# Nanobody mutations at the surface of an ACT domain-containing protein

The target is an ACT domain-containing protein from Candidatus Micrarchaeota.

Target sequence: MKELLVLAKDRIGLLADLSYALGQENVNIESISADTMGDKAVIHLVVSDEKKGKEILERRGFIVLSSDAMVVKVIDRPGELAKVARTLSDAKVNIKNVQLVTKERNIALYLFRVDNVKKASSLLKGYM

Starting nanobody, numbered sequentially like the target: EVQLVESGGGLVQAGGSLRLSCVASGIDFPADALAWYRQPPGNERDWVATIFERLTNYADSVKGRFTVSRDNAKNTLYLQMNSLEPEDTATYYCWDLDDQIWGQGTLVTVSS

Co-folded model of the target and the binder:
């Protein structure tokens, strides 16, 4: 059983739309939760069929994050992203890619692709 | 009232390129999530690409050939289509996922 991460606008009906899309093609949702920043949401889905679920949601226009990705909130000022990167490298987590998703006020939302998501997530709990 | 208007379609030879535009009017733009779909003659509408903020994703059939982008200052969504094939012949639609609004479509015909 694997997890899907969906990045979307936090709007009324979002979870219902995701549930409906998956249910129409017989993919069960085992659990669903959301983490929010401003008007953005990171939806964590545990589904009965990860590959099929990802394809369904992508065809409906949703952004589904890869399994090696995580979302990190960083204060938008010089050196803060470098602190996150150093925390990961000191713990021997390799950063494959870092991509800015959006900025709101003093916070930047980054997508990190790493070689050990579980370890990275544990190390960066204060940034998530 | 929000309206999406596609343009840039036309007849192009296989191997050629086209750039489609989708202009939004009627409300403050931008939506967070915008997408391109296409409907080949006699077939259902297929997803092509999505852009959410700076993140993009593509259908397997167009990866490496098509690029979606946006210019929020102009309220415009773009689709750059390179290395076009006859199978890319379709009416192309833009889609505002957040407001659930379709454009009118622009026809692309790729001749061999």
């Amino acid at each position: 059983m694997k997890e899907l991460l969906v990045l979307a606008k936090d709007r009324i009906g979002l979870l219902a739309d995701l549930s409906y899309a998956l249910g129409q093609e017989n993919v069960n949702i085992e659990s669903i939760s959301a983490d929010t920043m401003g008007d953005k949401a990171v939806i964590h889905l545990v589904v009965s069929d990860e590959k099929k679920g990802k394809e369904i949601l992508e065809r409906r226009g949703f952004i589904v994050l890869s399994s090696d990705a995580m979302v990190v909130k960083v204060i938008d000022r010089p050196g803060e992203l470098a602190k996150v990167a150093r925390t990961l490298s000191d713990a021997k987590v390799n950063i494959k890619n870092v991509q800015l998703v959006t900025k709101e006020r003093n916070i930047a939302l980054y997508l990190f692709r790493v070689d050990n998501v579980k370890k990275a997530s544990s190390l960066l709990k204060g940034y998530m | 009232e929000v309206q999406l208007v596609e343009s840039g379609g036309g007849l192009v030879q296989a191997g050629g390129s086209l750039r489609l535009s989708c202009v939004a009017s009627g409300i403050d733009f931008p939506a967070d999530a915008l997408a391109w779909y296409r409907q080949p003659p006699g077939n259902e509408r297929d997803w092509v690409a999505t852009i959410f903020e700076r993140l993009t994703n593509y259908a397997d059939s167009v990866k490496g050939r098509f690029t979606v982008s946006r210019d929020n200052a102009k309220n415009t969504l773009y689709l750059q289509m390179n290395s076009l094939e006859p199978e890319d012949t379709a009416t192309y639609y833009c889609w505002d996922l957040d407001d659930q609004i379709w454009g009118q479509g622009t026809l692309v015909t790729v001749s061999s």

All structures and outcomes below are model-based predictions, and none has been checked by experiment.

## CDR2 and the flanking loops

The first mutant is Phe52→Asp/Leu97→Ile. In the binder, Phe52 of CDR2 rests against target Leu7, Ala8, Lys40 and Ile63, and Leu97 of CDR3 against target Phe62. Compared with the working design, here the starting sequence, the pair produces far looser predicted binding. No reliable binding arrangement emerges. A charge on a largely nonpolar patch is a plausible cause, although the two mutations are not separated.

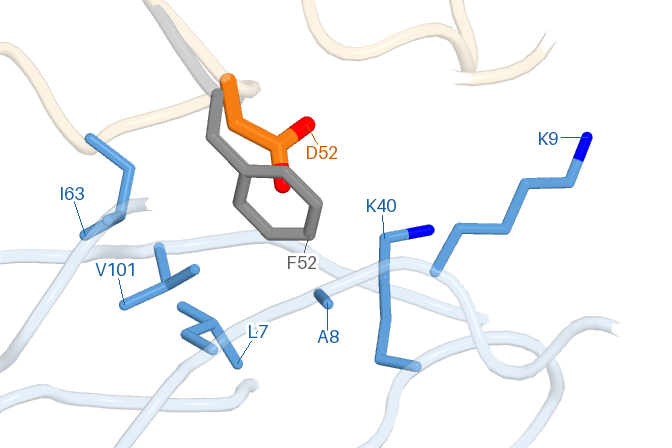
Phe52→Asp overlaid on the earlier pose near target Leu7, Ala8, Lys40 and Ile63, with the old side chain gray, the new one orange and target residues blue. Each close-up shows one of several predicted models, with close polar atoms joined by dashes; the text follows the consensus of the predictions, so the two can differ.

Thr50→Trp/Asn57→Arg alters two polar CDR2 residues. Thr50 hydrogen-bonds to the backbone of target Gly61 and touches Ile63, while Asn57 hydrogen-bonds to target Glu58. Swapping in the pair is expected to leave a much weaker binder. The complex cannot be modelled with confidence. Arginine could in principle pair with Glu58, but tryptophan may be too bulky so close to the target backbone.

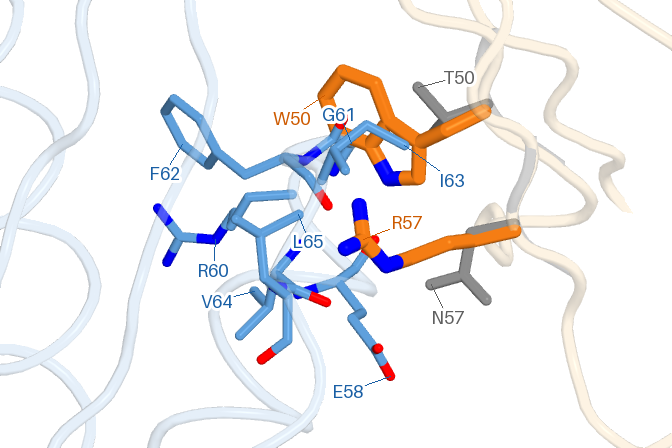
Thr50→Trp/Asn57→Arg overlaid on the earlier pose beside target Glu58, Gly61 and Ile63.

Asp32→Trp/Leu97→Ser/Gln100→Lys spans CDR1 and CDR3. Asp32 touches target Lys9 and forms a salt bridge with Lys40, close to the like-charged Asp39. Leu97 contacts target Phe62, and Gln100 hydrogen-bonds to target Asp17. Following these mutations, the modelled complex is less stable. Trp32 retains only the Lys9 contact, Ser97 merely grazes target Arg11, and Lys100 forms a salt bridge with Asp17. The losses at Lys40 and Phe62 may outweigh the new charge pair.

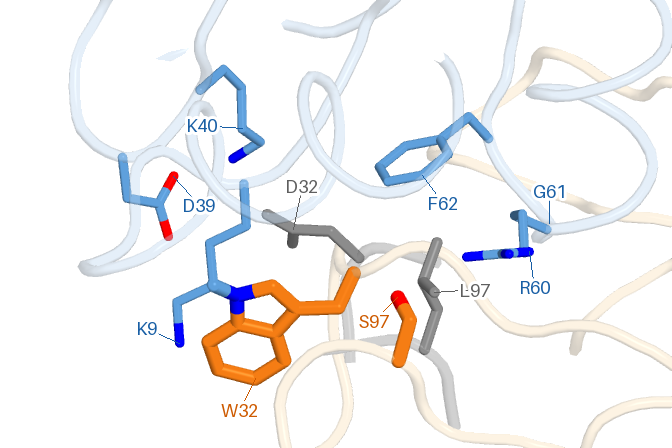
Asp32→Trp and Leu97→Ser with target Lys9, Asp39, Lys40 and Phe62.

## The CDR2 turn and the target's strands

Leu55→Tyr enlarges a CDR2 side chain that lies on target Gln99 and Val101. The Tyr55 form is predicted to grip the target less tightly. The tyrosine moves to target Leu65, Leu111 and Arg113 and hydrogen-bonds to the Ser66 backbone. The binder shifts, and its framework Tyr37 trades backbone hydrogen bonds to target Arg59 and Gly61 for one to Glu58. Binder Glu44 gains a salt bridge with Arg59, while Trp47 loses contact with it. The ring apparently fits only by disturbing the framework's hold.

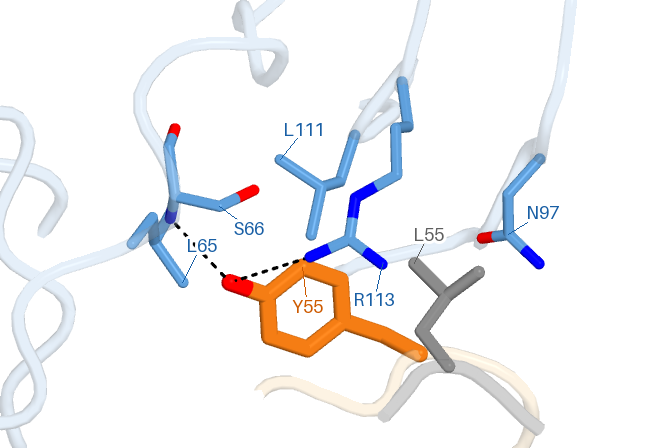
Leu55→Tyr near target Leu65, Ser66, Leu111 and Arg113, with the old binder overlaid on the new pose.

Phe52→Gly removes the side chain that covers target Leu7, Ala8, Lys40 and Ile63. This variant is expected to bind far less strongly. It has no dependable pose, which suggests that the ring anchors the interface, though glycine may also loosen the loop.

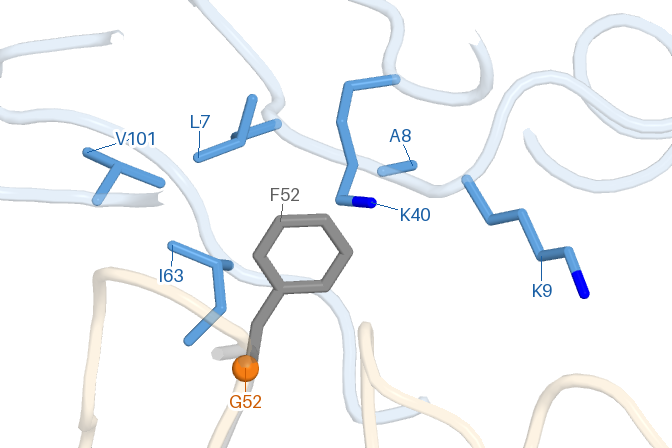
Phe52→Gly overlaid on the earlier pose near target Leu7, Ala8, Lys40 and Ile63.

Phe52→Glu places an acid on the same patch, within reach of target Lys40. Introduced into this binder, it is a large predicted setback for binding. Again no trustworthy complex forms. A neighbouring lysine seems insufficient to offset the cost of placing a carboxylate against Leu7 and Ile63.

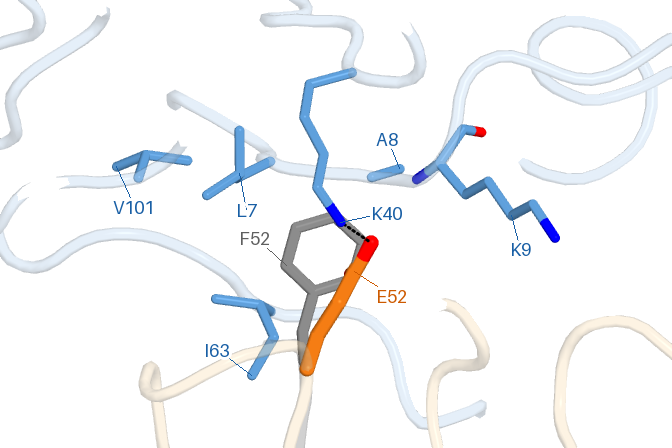
Phe52→Glu with target Leu7, Lys9, Lys40 and Ile63.

Asp32→Leu/Arg54→Tyr/Leu55→Trp replaces the salt-bridge partner of target Lys40 and the residues touching target Leu100 (Arg54) and Gln99 and Val101 (Leu55). Against the working design, the combination produces much looser computed binding. Trp55 adds contacts with target Leu7 and Leu111, but Tyr54 only brushes the target, and Leu32 touches Lys40 without a charge pair. Binder Glu53 also loses target Thr102, and Asn57 loses its bond to Glu58. The extra nonpolar bulk apparently fails to compensate, although no single mutation can be blamed.

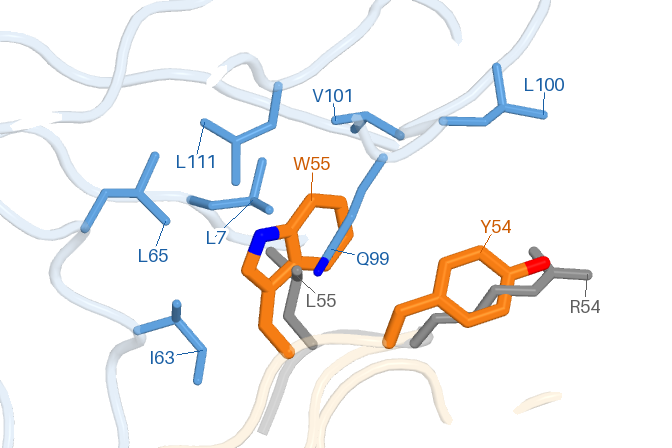
Leu55→Trp and Arg54→Tyr with target Leu7, Gln99, Leu100, Val101 and Leu111.

In Glu53→Gln/Leu97→Phe, the original glutamate forms a salt bridge with target Lys40 and touches Thr102, and the leucine meets target Phe62. Swapping in these residues is predicted to leave a far weaker binder. Its placement on the target is uncertain. Crowding by the larger ring or loss of the charge pair could contribute, but there are no contacts to distinguish them.

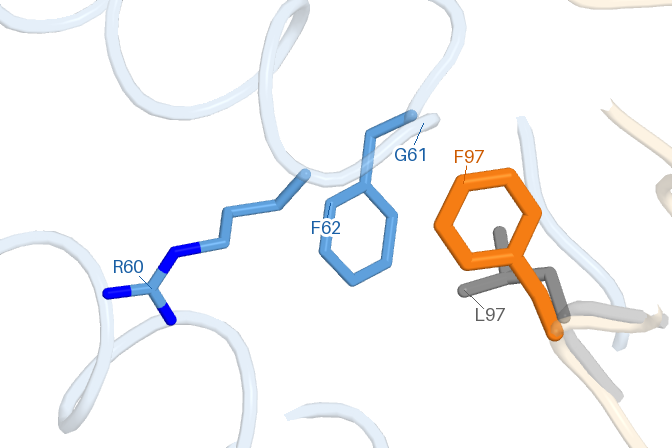
Leu97→Phe overlaid on the earlier pose beside target Arg60, Gly61 and Phe62.

Phe52→Ile/Leu97→Pro keeps nonpolar residues over the target's Leu7–Ile63 patch and at Phe62. Following the change, the complex is predicted to be much less stable. The binder shifts, with Ile52 on target Leu7 and Leu111, its backbone bonded to Gln99, and Pro97 on target Ile63. Binder Thr50 loses its hydrogen bond to Gly61, and the Tyr37 contacts rearrange. Shape therefore appears to matter as well as hydrophobicity at one or both sites.

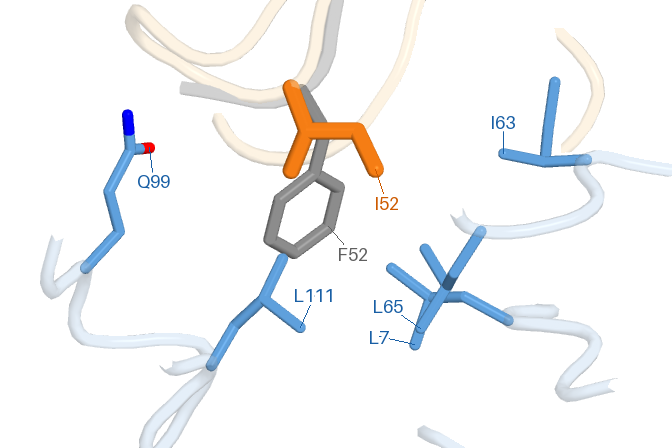
Phe52→Ile near target Leu7, Gln99 and Leu111, with the old binder overlaid on the new pose.

## The margins of CDR2 and CDR3

Thr50→Asp/Asn57→Ile/Asp98→Pro changes the residues that hydrogen-bond to target Gly61 and Glu58, along with a CDR3 contact to target Lys9. This form is expected to grip the target far less tightly. No convincing pose is found. Aspartate is poorly suited to donating a hydrogen bond, isoleucine has no polar side-chain group, and proline constrains the loop, so any of the three may contribute.

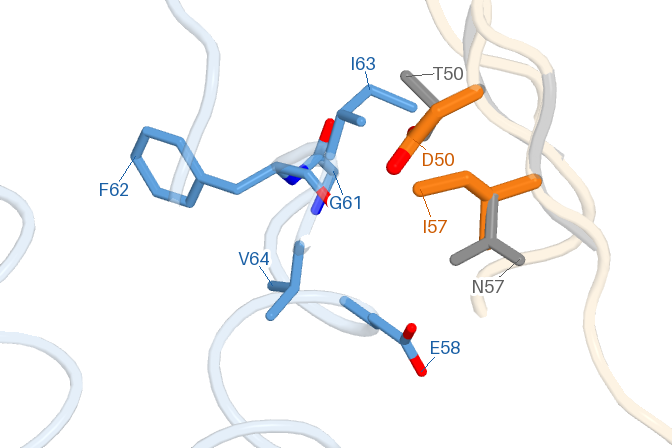
Thr50→Asp/Asn57→Ile overlaid on the earlier pose beside target Glu58, Gly61 and Ile63.

Leu55→Val shortens the side chain on target Gln99 and Val101. The variant is computed to bind about as strongly as the working design and is not carried forward. Val55 keeps Val101 and exchanges Gln99 for target Leu7, while binder Tyr37 adds a contact with Arg59. The site seems to accept compact aliphatic residues more readily than large rings.

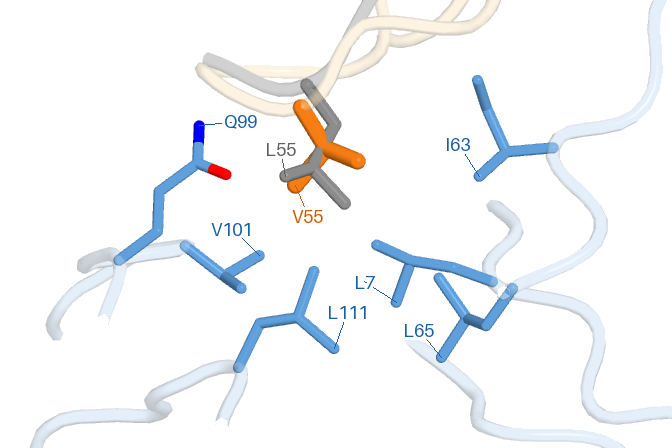
Leu55→Val with target Leu7, Gln99 and Val101.

Gln100→Lys, now alone, changes the CDR3 residue that hydrogen-bonds to Asp17 on a target helix. Introduced into this binder, it is a predicted improvement for binding, and the mutant becomes the working design. Lys100 forms a salt bridge with Asp17, and binder Tyr37 gains contact with target Arg59 and a hydrogen bond to the Arg60 backbone. Charge complementarity is the likely reason. The earlier triple mutant containing Lys100 therefore probably suffered from Trp32, Ser97 or both.

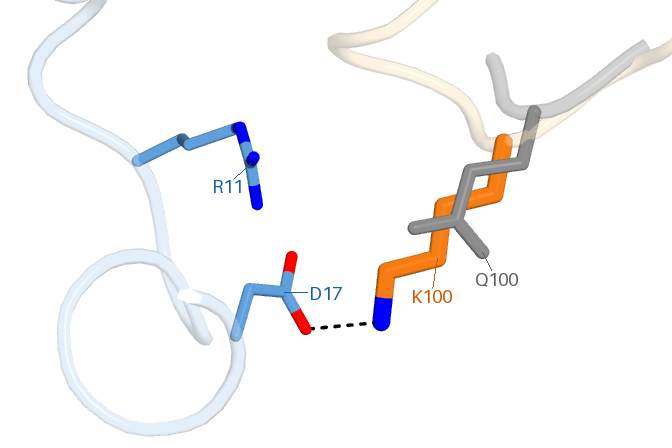
Gln100→Lys with target Arg11 and Asp17.

## CDR1 and CDR2 around target Lys9 and Lys40

Thr50→Asn/Phe52→Arg/Leu97→Ala replaces the residues facing target Gly61, the Leu7–Ile63 patch and Phe62. In the working design, Phe52 also reaches target Val101. Relative to that design, the mutations produce far looser predicted binding. The binder has no well-defined position. Arginine beside target Lys9 and Lys40 is likely unfavorable, and alanine offers Phe62 little surface, but their effects are not separated.

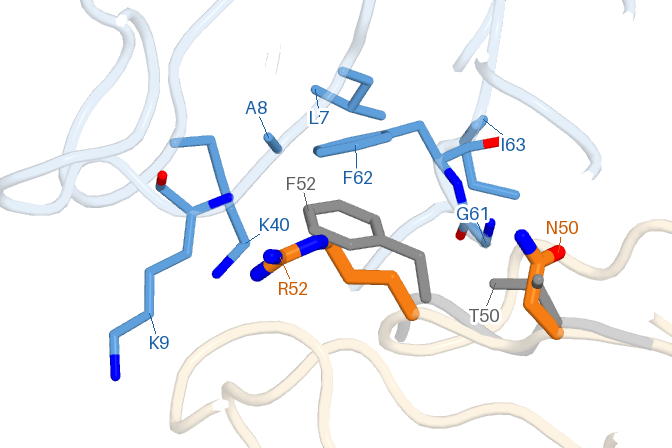
Phe52→Arg and Thr50→Asn overlaid on the earlier pose near target Leu7, Lys9, Lys40, Gly61 and Ile63.

Phe52→Asn puts a small, neutral amide where the ring meets target Leu7, Ile63 and Val101. Swapping it in is predicted to leave a much weaker binder. No reliable pose remains. Together with the glycine and glutamate mutants, this points to loss of the ring, more than added charge, as the shared problem.

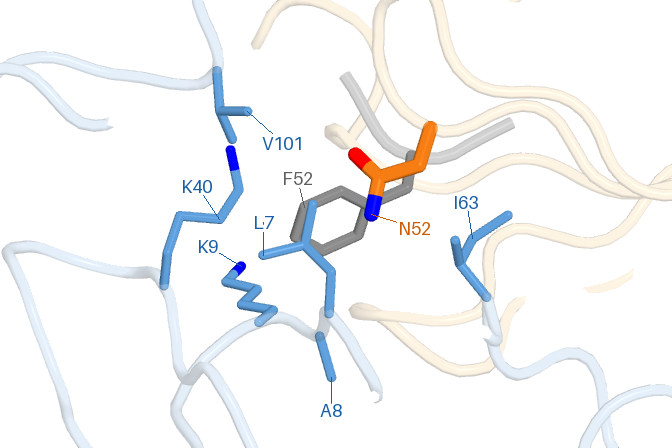
Phe52→Asn with target Leu7, Ala8, Ile63 and Val101.

Asp32→Tyr/Leu97→Gln changes the acid between target Lys40 and Asp39 and the leucine on target Phe62. Following these mutations, the modelled complex is about equally stable, and the working design is unchanged. Tyr32 touches Lys9 and Lys40 and hydrogen-bonds to Asp39. Gln97 keeps Phe62 and bonds to the backbone of target Arg60 and Gly61. These gains may balance the lost salt bridge and the lost contacts of binder Phe52 with Lys40 and binder Glu53 with Val101.

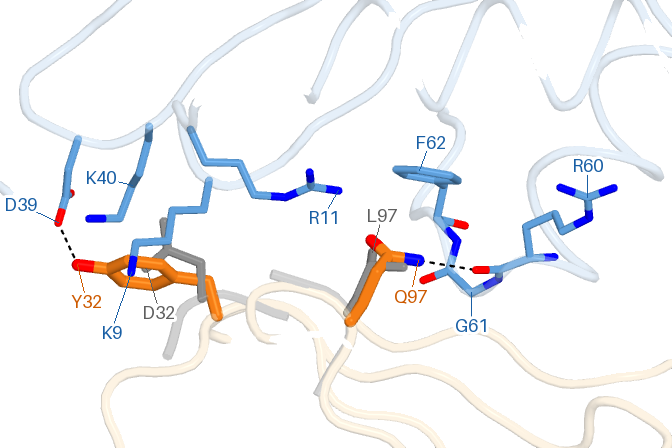
Asp32→Tyr/Leu97→Gln with target Lys9, Asp39, Lys40, Arg60, Gly61 and Phe62.

Asp32→Asn/Phe52→Tyr/Asn57→Gln makes conservative changes to the acid near target Asp39 and Lys40, the ring on the Leu7 patch and the amide bonded to target Glu58. This form is predicted to grip the target more tightly and becomes the working design. Tyr52 stays on Leu7 and Ala8 and hydrogen-bonds to the backbone of Ala8 and Lys9. Asn32 bonds to Lys9, and Gln57 touches target Ile63 and bonds to the Val64 backbone. Binder Arg54 gains a backbone hydrogen bond to target Gln99, although Glu53 now lies near the like-charged Asp39. Adding hydrogen bonds while keeping the ring probably helps, but the credit belongs to the set.

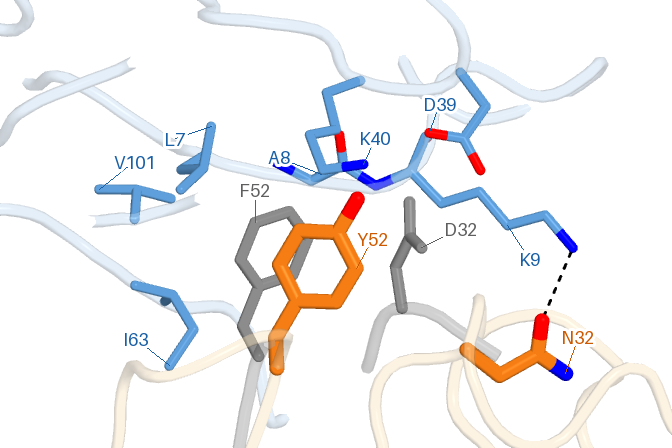
Phe52→Tyr and Asp32→Asn with target Leu7, Ala8, Lys9, Asp39 and Lys40.

In Ala31→Gly/Glu53→Leu, the CDR1 alanine only skims target Lys9 and Asp39, while the glutamate pairs with target Lys40 close to Asp39. The variant is predicted to bind more strongly, and both mutations are kept. Leu53 lies against target Lys40, Val101 and Thr102, and Gly31 remains marginal. Binder Asp28 gains a salt bridge with Lys9, though it also approaches Asp39. Nonpolar packing and the new charge pair may more than replace the Lys40 salt bridge, but neither mutation is isolated.

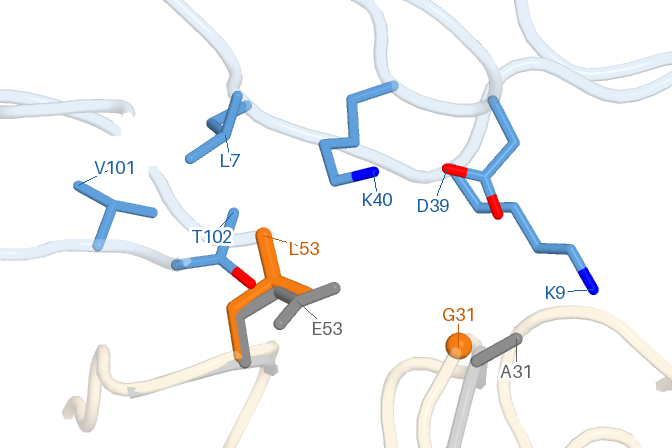
Glu53→Leu and Ala31→Gly with target Lys9, Asp39, Lys40, Val101 and Thr102.

## The assembled interface

The best design carries Ala31→Gly/Asp32→Asn/Phe52→Tyr/Glu53→Leu/Asn57→Gln/Gln100→Lys. It is predicted to bind far better than the starting nanobody, with a confidently modelled interface.

Final sequence: EVQLVESGGGLVQAGGSLRLSCVASGIDFPGNALAWYRQPPGNERDWVATIYLRLTQYADSVKGRFTVSRDNAKNTLYLQMNSLEPEDTATYYCWDLDDKIWGQGTLVTVSS

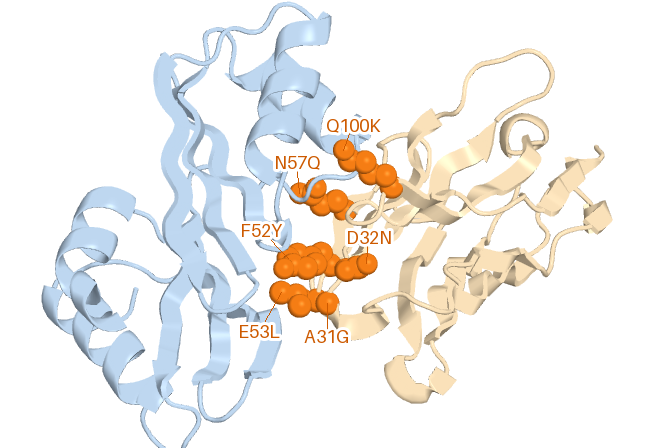
The final complex, with the target pale blue, the binder pale orange and the side chains that differ from the start shown as orange spheres.

## What the target asks of a binder

The predictions favor an aromatic ring at binder position 52, over target Leu7 and Ala8, with tyrosine also able to bond to the target backbone. Around it, they favor compact aliphatic residues on target Val101: leucine or valine at 55 and, together with Gly31, leucine at 53. Lysine at 100, opposite target Asp17, is the only gain traced to a single mutation. Neutral amides at 32 and 57 suit target Lys9 and the Val64 backbone when combined with Tyr52.

The target's Glu58–Ile63 stretch is held by binder Tyr37, Trp47, Thr50 and Leu97. The predictions support keeping threonine at 50 and leucine, or possibly glutamine, at 97, although both positions change only alongside others. They argue against non-aromatic residues at 52, large rings at 55, and mutations that displace Tyr37 or Thr50 from the target backbone.